# Substitutions in an antibody Fv modeled against a Pseudoduganella receiver domain protein

The target is a response regulator receiver domain-containing protein from Pseudoduganella.

Target sequence: MTLPLPRILVVDDNRDAADILAELLTLHGMTARAVYGGAEAIAFAALYEPHLVLLDLGMPEVDGYAVARALRSQPGNQPYIVALTAWDDVATQVRVREAGFNRHVAKPSSLPAILRIIGEHAKVAPDGARAEEPAAPPGGQPPVAG

Starting Fv, with heavy (H:) and light (L:) chains each numbered sequentially: VH: QVQLQESGPGLVKPSETLSLTCTVSGGSLNSAKIGWGWIRQPPGKGLEWIGSIYGGAYIEYNPSLKSRVTISVDTSKNQFSLKMNSMTAADTAVYYCARLIQRNIPFNPDAVSGRLDYWGQGTLVTVSS VL: QSALTQPPSVSGAPGQRVAISCTGSSANIGGGNDVHWYQQLPRTAPKLLIYGNSKRPSGVPDRFSGSQSGTSASLVITGLQPEDEADYFCQSTDSKTYAAVFGTGTKVTVL

Folding the sequences together gives this model.
Amino acid sequence: MTLPLPRILVVDDNRDAADILAELLTLHGMTARAVYGGAEAIAFAALYEPHLVLLDLGMPEVDGYAVARALRSQPGNQPYIVALTAWDDVATQVRVREAGFNRHVAKPSSLPAILRIIGEHAKVAPDGARAEEPAAPPGGQPPVAG
Amino acid sequence: QVQLQESGPGLVKPSETLSLTCTVSGGSLNSAKIGWGWIRQPPGKGLEWIGSIYGGAYIEYNPSLKSRVTISVDTSKNQFSLKMNSMTAADTAVYYCARLIQRNIPFNPDAVSGRLDYWGQGTLVTVSS
Amino acid sequence: QSALTQPPSVSGAPGQRVAISCTGSSANIGGGNDVHWYQQLPRTAPKLLIYGNSKRPSGVPDRFSGSQSGTSASLVITGLQPEDEADYFCQSTDSKTYAAVFGTGTKVTVL
């Protein structure tokens, strides 16, 4: 029985960078999607339920730290979150850890480095259970009397 | 009980912008896994999805309409809106708003289910010309 | 965007069985995405009739049933009644975009 490939979410306000990385990951046999802002990432992650998130820190309005905190507060399985950072100073490392990131990768990110991190994490079996939705209500029409 | 109601002008001049609003009662626009969509139906023809907003922030558009459509949300009024630029006679249709329930399929992580379980009554928009 | 293919019309006498096919592709139904069905009575909004391939919302009679196999789905109406005369649309989801993909629609006529 082959384990499912991980679902990867790429979050970067640089649309071209996010799209290229998601496409390259898809060519390597993963399921990868890109979103381009923090609010969008939080909303989409609830639908997509990623196993791993590649998350740019420096986004306008809702930054990567806010996204990581929001994802950690969501119910269900917790993704592995990788910070994409231009800086590697001690203050950044502390903020990254405190926001709930698992790891960081320097920008510009190399594809081999990202694939190695994914490969190390992707050997974890996915959770088979997901949050269930309520049953569908009636379509807005009254029942037939009778 | 969720209810949706479309509002906006029923007549739009060619080349102008359509602006419609859907008012939602009995539900929150920001709920996780809940989408809110716009669908249209030209007279005597089928249904065409225009676009949807999920969780108050993630938006998908029909690629054939994307260049002239904007969907937005006003959470304080519990409303979401559609703007469609450059209207033509081909855009004459009944416009519906609807709630979209989105979920992943158990034990198939790449499969999804998205159903439209509450619909507004629809509003006819005529583009005269 | 590709539509799901349905026959334009089907007909039956009261009490008979009719079936409506819905054919998609690997991007939607064939990817394992659910199929939903909507009934649209004349001059009304569509109403959810079947969801999750085969489940009925509360208030939908059990003479409506749905199924899915491969890239196709089917809606079956048994014990056809005059009030079943309507347009029927299938709908699935594009796996990549989460776009709603509607079928072309089928008019059911009760003879």

All structures and changes in binding were computed, not measured.

## 1. H:A57→Y

H:A57, in CDR-H2, rested against the target's helical A39 (target residues carry no prefix). Variant H:A57→Y was predicted to be strongly affinity-lowering. The mutant could not be placed reliably, so perhaps a ring was too bulky this close to the helix. The starting design remained the reference.

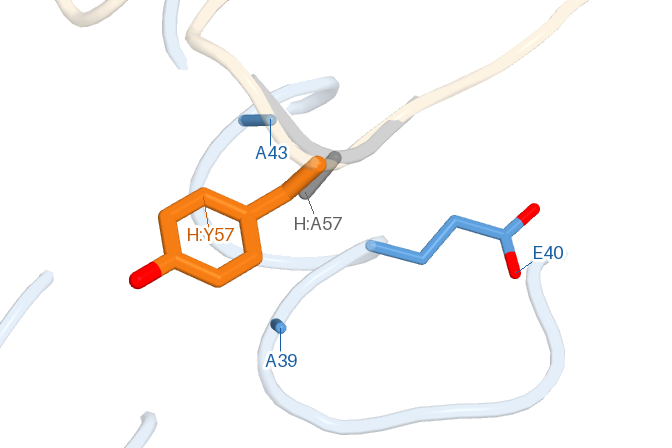
H:A57→Y laid onto the reference pose near A39, E40 and A43, with the old side chain gray, the new one orange and target residues blue. Here and below, any dashes link polar atoms that lie close in one sampled model; the text goes by what most predictions agree on, which may be fewer bonds.

## 2. H:A32→E

H:A32, in CDR-H1, only grazed A46. In the model, H:A32→E seemed to help binding. Glutamate made fuller contact with A46, and H:K33 gained A131. No salt bridge appeared, so reach probably mattered more than charge. This mutant became the reference.

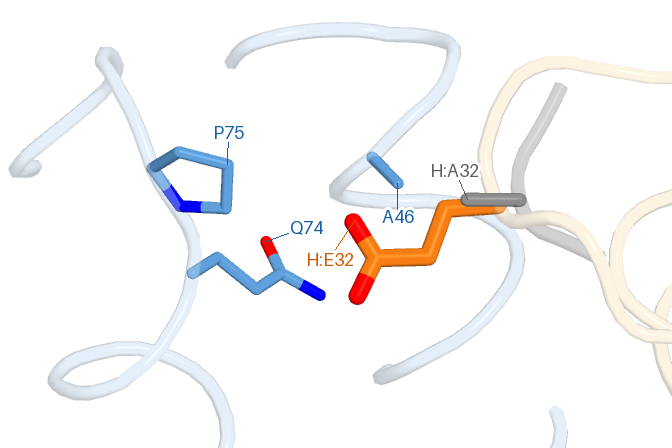
H:A32→E beside A46, Q74 and P75.

## 3. H:P106→L

H:P106, in CDR-H3, brushed D127. I'd call H:P106→L a heavy loser for predicted binding. No dependable pose emerged. Proline restricts the backbone, so its job may have been to shape the loop.

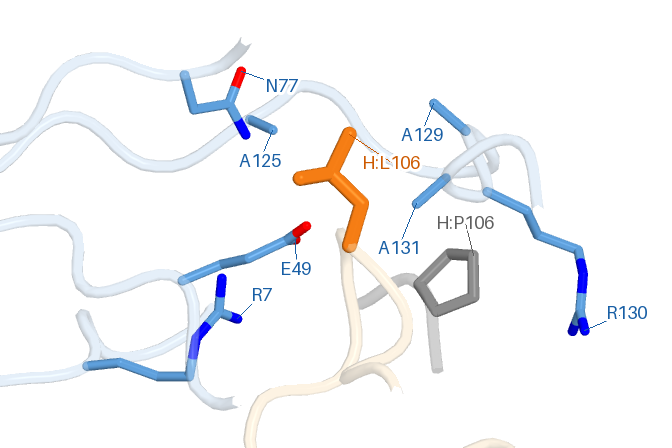
H:P106→L with R7, E49, A129 and R130 among the surrounding residues.

## 4. L:Y98→R

L:Y98, in CDR-L3, lay against R33, F44 and L47. With L:Y98→R, the complex was predicted to form much more readily, and the substitution was carried forward.

Arginine kept R33 and F44, despite the like charge of R33. L:D34 gained a salt bridge to R130, while H:K33 lost A131, and R33 lost its hydrogen bond to H:Y58 and salt bridge to H:E60. The new bridge may have helped, but these mixed changes did not explain so large a gain.

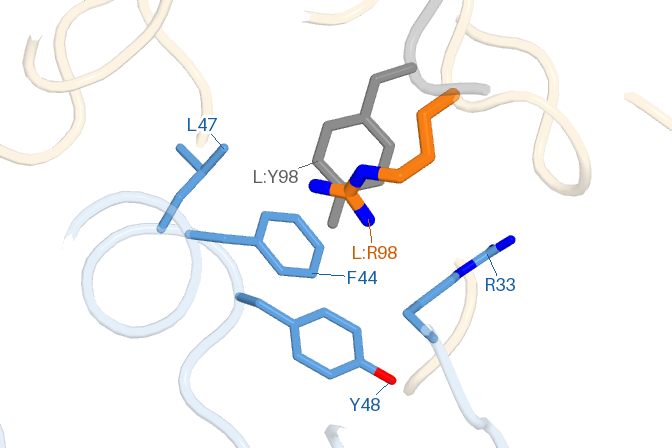
L:Y98→R near R33, F44, L47 and Y48.

## 5. H:I105→M

H:I105, in CDR-H3, made only glancing contact with R130. With H:I105→M engineered in, the target was expected to find the Fv a looser partner. Methionine also just skimmed R130. H:K33 regained A131, but H:P106 lost R130, H:F107 lost D127, and the L:D34 salt bridge broke. Branched isoleucine may have braced the loop better.

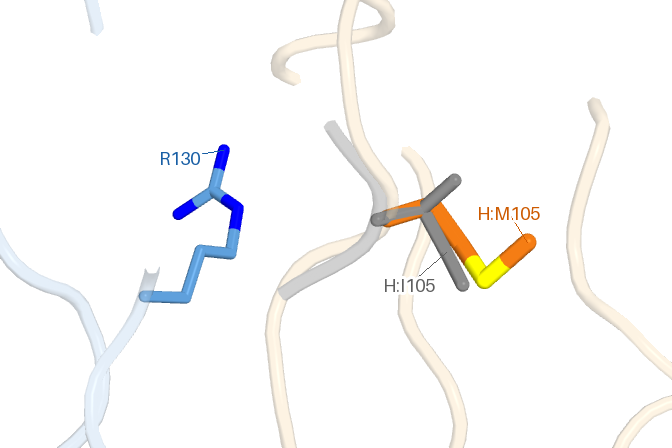
H:I105→M next to R130.

## 6. L:D34→Y

L:D34, in CDR-L1, formed the salt bridge with R130. The modeled complex suggested that L:D34→Y greatly loosened binding. Tyrosine lay against E133 instead, and the pose shifted. H:R103 gained contact with P134, and H:S113 and H:R115 with E133, while H:D110 stopped nestling against T31. The new contacts apparently could not replace the charge pair.

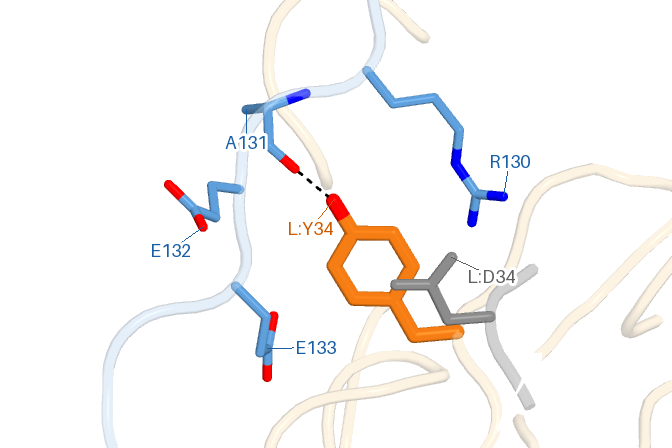
L:D34→Y beside the stretch from R130 to E133.

## 7. H:Y54→F

H:Y54, in CDR-H2, leaned on L47. Variant H:Y54→F came out as sharply affinity-lowering in the prediction. Phenylalanine still met L47, but H:K33 lost A46 and the L:D34–R130 bridge disappeared. The hydroxyl had no evident target partner, so the contacts left its importance unexplained.

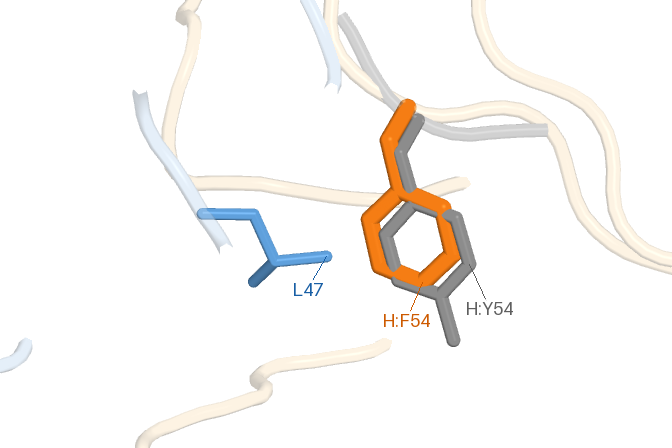
H:Y54→F against L47.

## 8. H:P109→Y

H:P109, in CDR-H3, sat against the strand residues R7 and T31. H:P109→Y seemed to hurt modeled binding badly. The mutant had no trustworthy pose. A compact, rigid residue may have been needed to fit the loop against these strands.

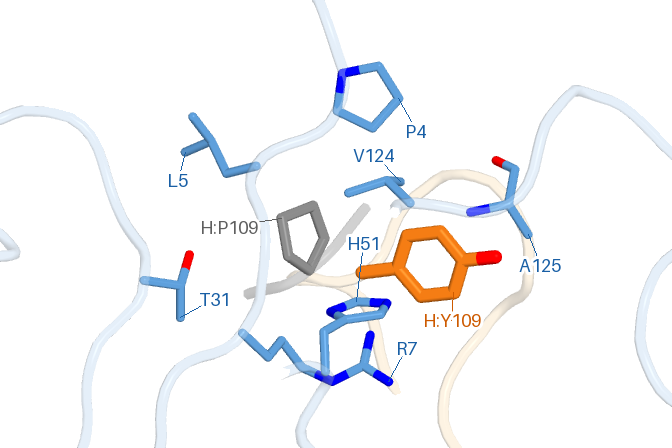
H:P109→Y with P4, L5, R7 and T31 nearby.

## 9. H:Y58→I

H:Y58, in CDR-H2, covered the hydrophobic V35, F44 and L47. Going by the prediction, I'd call H:Y58→I a big loser for binding. The model could not settle on a pose. Isoleucine is hydrophobic too, but probably lacked the reach and flat face to span this patch.

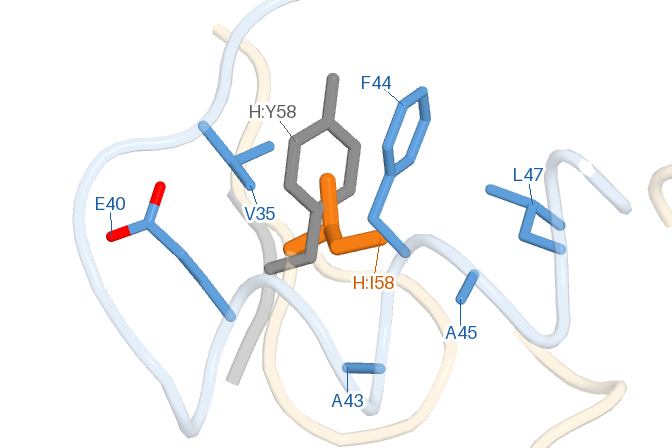
H:Y58→I laid onto the reference pose near V35, E40, F44 and L47.

## 10. H:N104→S

H:N104, in CDR-H3, hydrogen-bonded to E49 and the backbone of Y48. After H:N104→S, the complex was expected to form far less readily. Serine kept only the E49 bond, and the pose moved. H:I101 lost P134, H:Q102 lost L47, and H:R103 lost its bond to the E132 backbone. Asparagine's longer amide was likely needed to hold both partners.

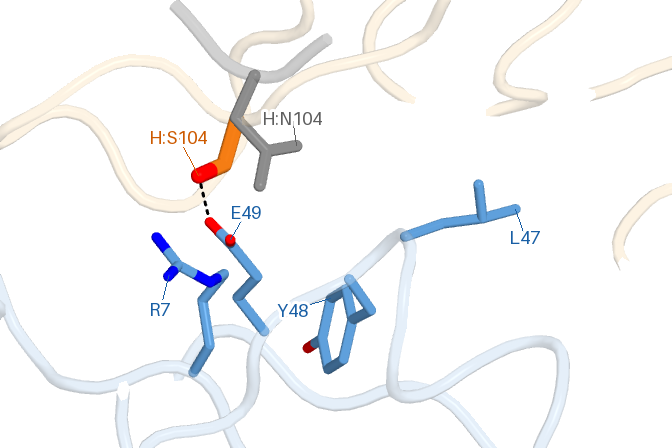
H:N104→S near R7, L47, Y48 and E49.

## 11. H:P109→K

The reference still had H:P109 against R7 and T31. H:P109→K made the Fv a much looser predicted partner for the target. Lysine found no lasting contact and the pose shifted, with H:I101 losing P134 and H:R103 losing E132 and E133. Repulsion from R7 was possible, but since tyrosine also fared badly, losing proline's shape was the simpler explanation.

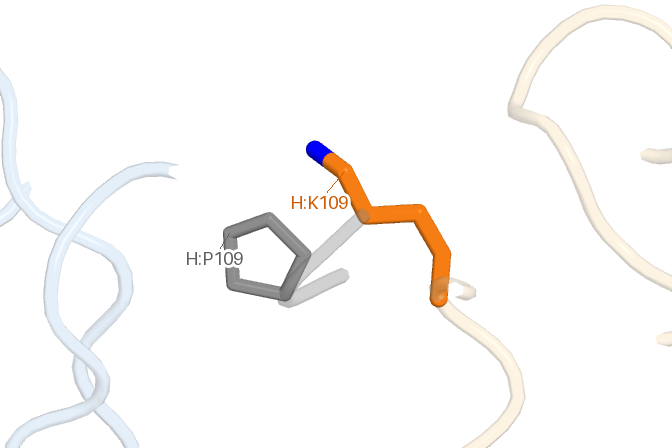
H:P109→K with the old binder laid onto the new pose and no target residue near enough to draw.

## 12. H:F107→G

H:F107, in CDR-H3, pressed against D127. The model suggested that H:F107→G tightened binding. Glycine only brushed P4 and D127, so added contact was not the explanation. Removing a hydrophobic ring from beside a carboxylate, or freeing the backbone, may have helped. This mutant became the reference.

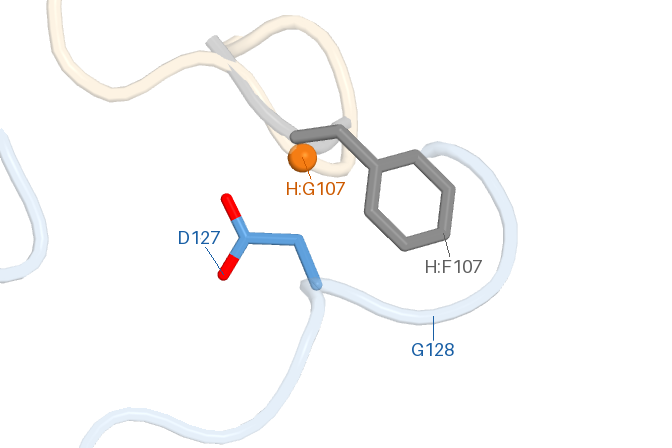
H:F107→G beside D127 and G128.

## 13. H:N104→Y

H:N104 still bonded to E49 and the Y48 backbone. Variant H:N104→Y was computed to be strongly affinity-lowering. Tyrosine lay against L47 and Y48 without either hydrogen bond, and close contact with T31 passed from H:D110 to H:P109. As with serine, the likely cost was losing the amide's bonding geometry.

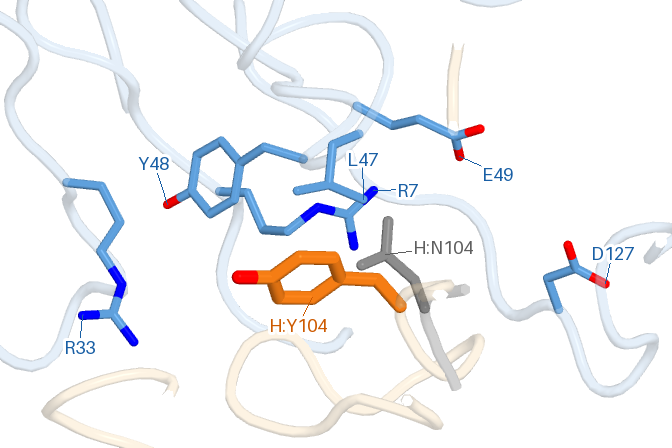
H:N104→Y with L47, Y48 and E49 among its neighbors.

## 14. H:D117→S

H:D117, near the end of CDR-H3, rested on P137. H:D117→S seemed to hurt predicted binding. Serine made no consistent contact and the pose shifted, separating H:K33 from A46, H:I101 from P134 and H:R103 from the E132 backbone. Aspartate may have both reached P137 and steadied the loop's base.

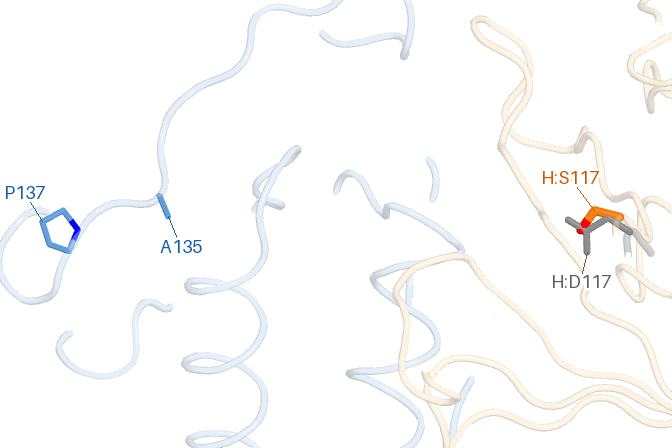
H:D117→S near A135 and P137.

## 15. H:Q102→W

H:Q102, in CDR-H3, touched L47. I'd call H:Q102→W a major loser for modeled binding. Tryptophan kept L47, but H:K33 lost A46 and L:R98 lost F44. The large ring probably crowded its neighbors off the helix.

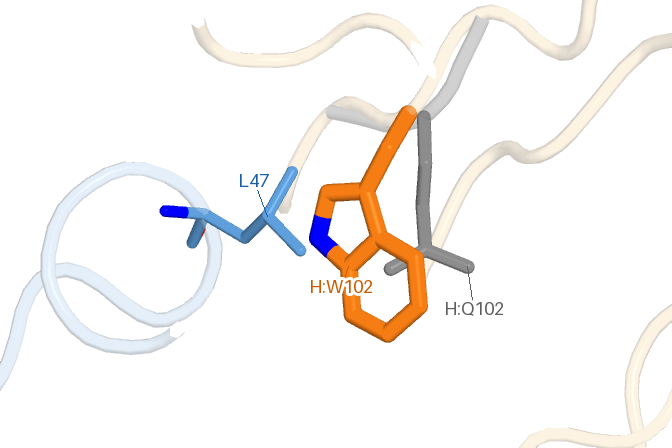
H:Q102→W against L47.

## 16. H:P106→A

H:P106 now lay along D127, G128 and R130. With H:P106→A, the complex was predicted to form less readily. Alanine only grazed D127, and H:R103 lost E133 and the E132 backbone. Both larger and smaller replacements had now fared worse, which pointed to proline's ring and rigidity.

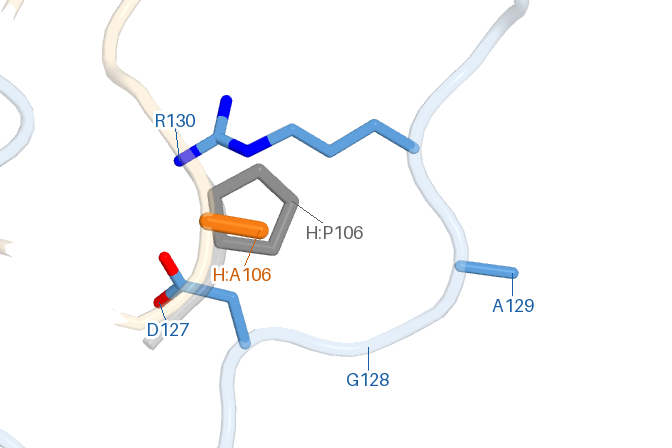
H:P106→A alongside D127, G128, A129 and R130.

## The final design and what the target wants

The best design combined H:A32→E, L:Y98→R and H:F107→G. Its predicted binding was far better than that of the starting Fv, with moderate confidence in the interface.

Final sequences: VH: QVQLQESGPGLVKPSETLSLTCTVSGGSLNSEKIGWGWIRQPPGKGLEWIGSIYGGAYIEYNPSLKSRVTISVDTSKNQFSLKMNSMTAADTAVYYCARLIQRNIPGNPDAVSGRLDYWGQGTLVTVSS VL: QSALTQPPSVSGAPGQRVAISCTGSSANIGGGNDVHWYQQLPRTAPKLLIYGNSKRPSGVPDRFSGSQSGTSASLVITGLQPEDEADYFCQSTDSKTRAAVFGTGTKVTVL

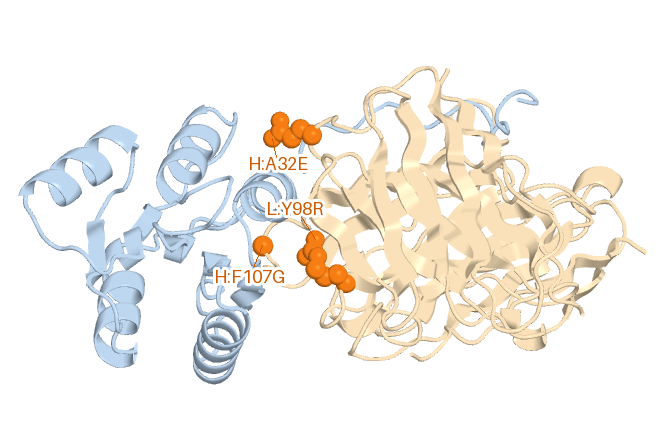
The whole final complex, with the target pale blue, the binder pale orange and the substituted side chains as orange spheres.

The predictions favor covering the largely hydrophobic surface of V35, F44, A46 and L47 with tyrosines at H:54 and H:58, a slim glutamine at H:102 and glutamate at H:32. They favor arginine over tyrosine at L:98, beside R33 and F44, although the reason remains unclear.

For polar contacts, they favor asparagine at H:104 for E49 and the Y48 backbone, and aspartate at L:34 for R130. The H:K33–E49 and H:R115–E133 salt bridges were also present in the final model but were never tested directly.

In CDR-H3, they favor prolines at H:106 and H:109, isoleucine at H:105, glycine at H:107 and aspartate at H:117. The contacts from D127 onward deserve caution, since that tail of the target may be flexible.

The predictions argue against adding bulky rings at H:57, H:102, H:104, H:109 or L:34, replacing the two loop prolines, or assuming that a conservative change such as H:Y54→F is harmless.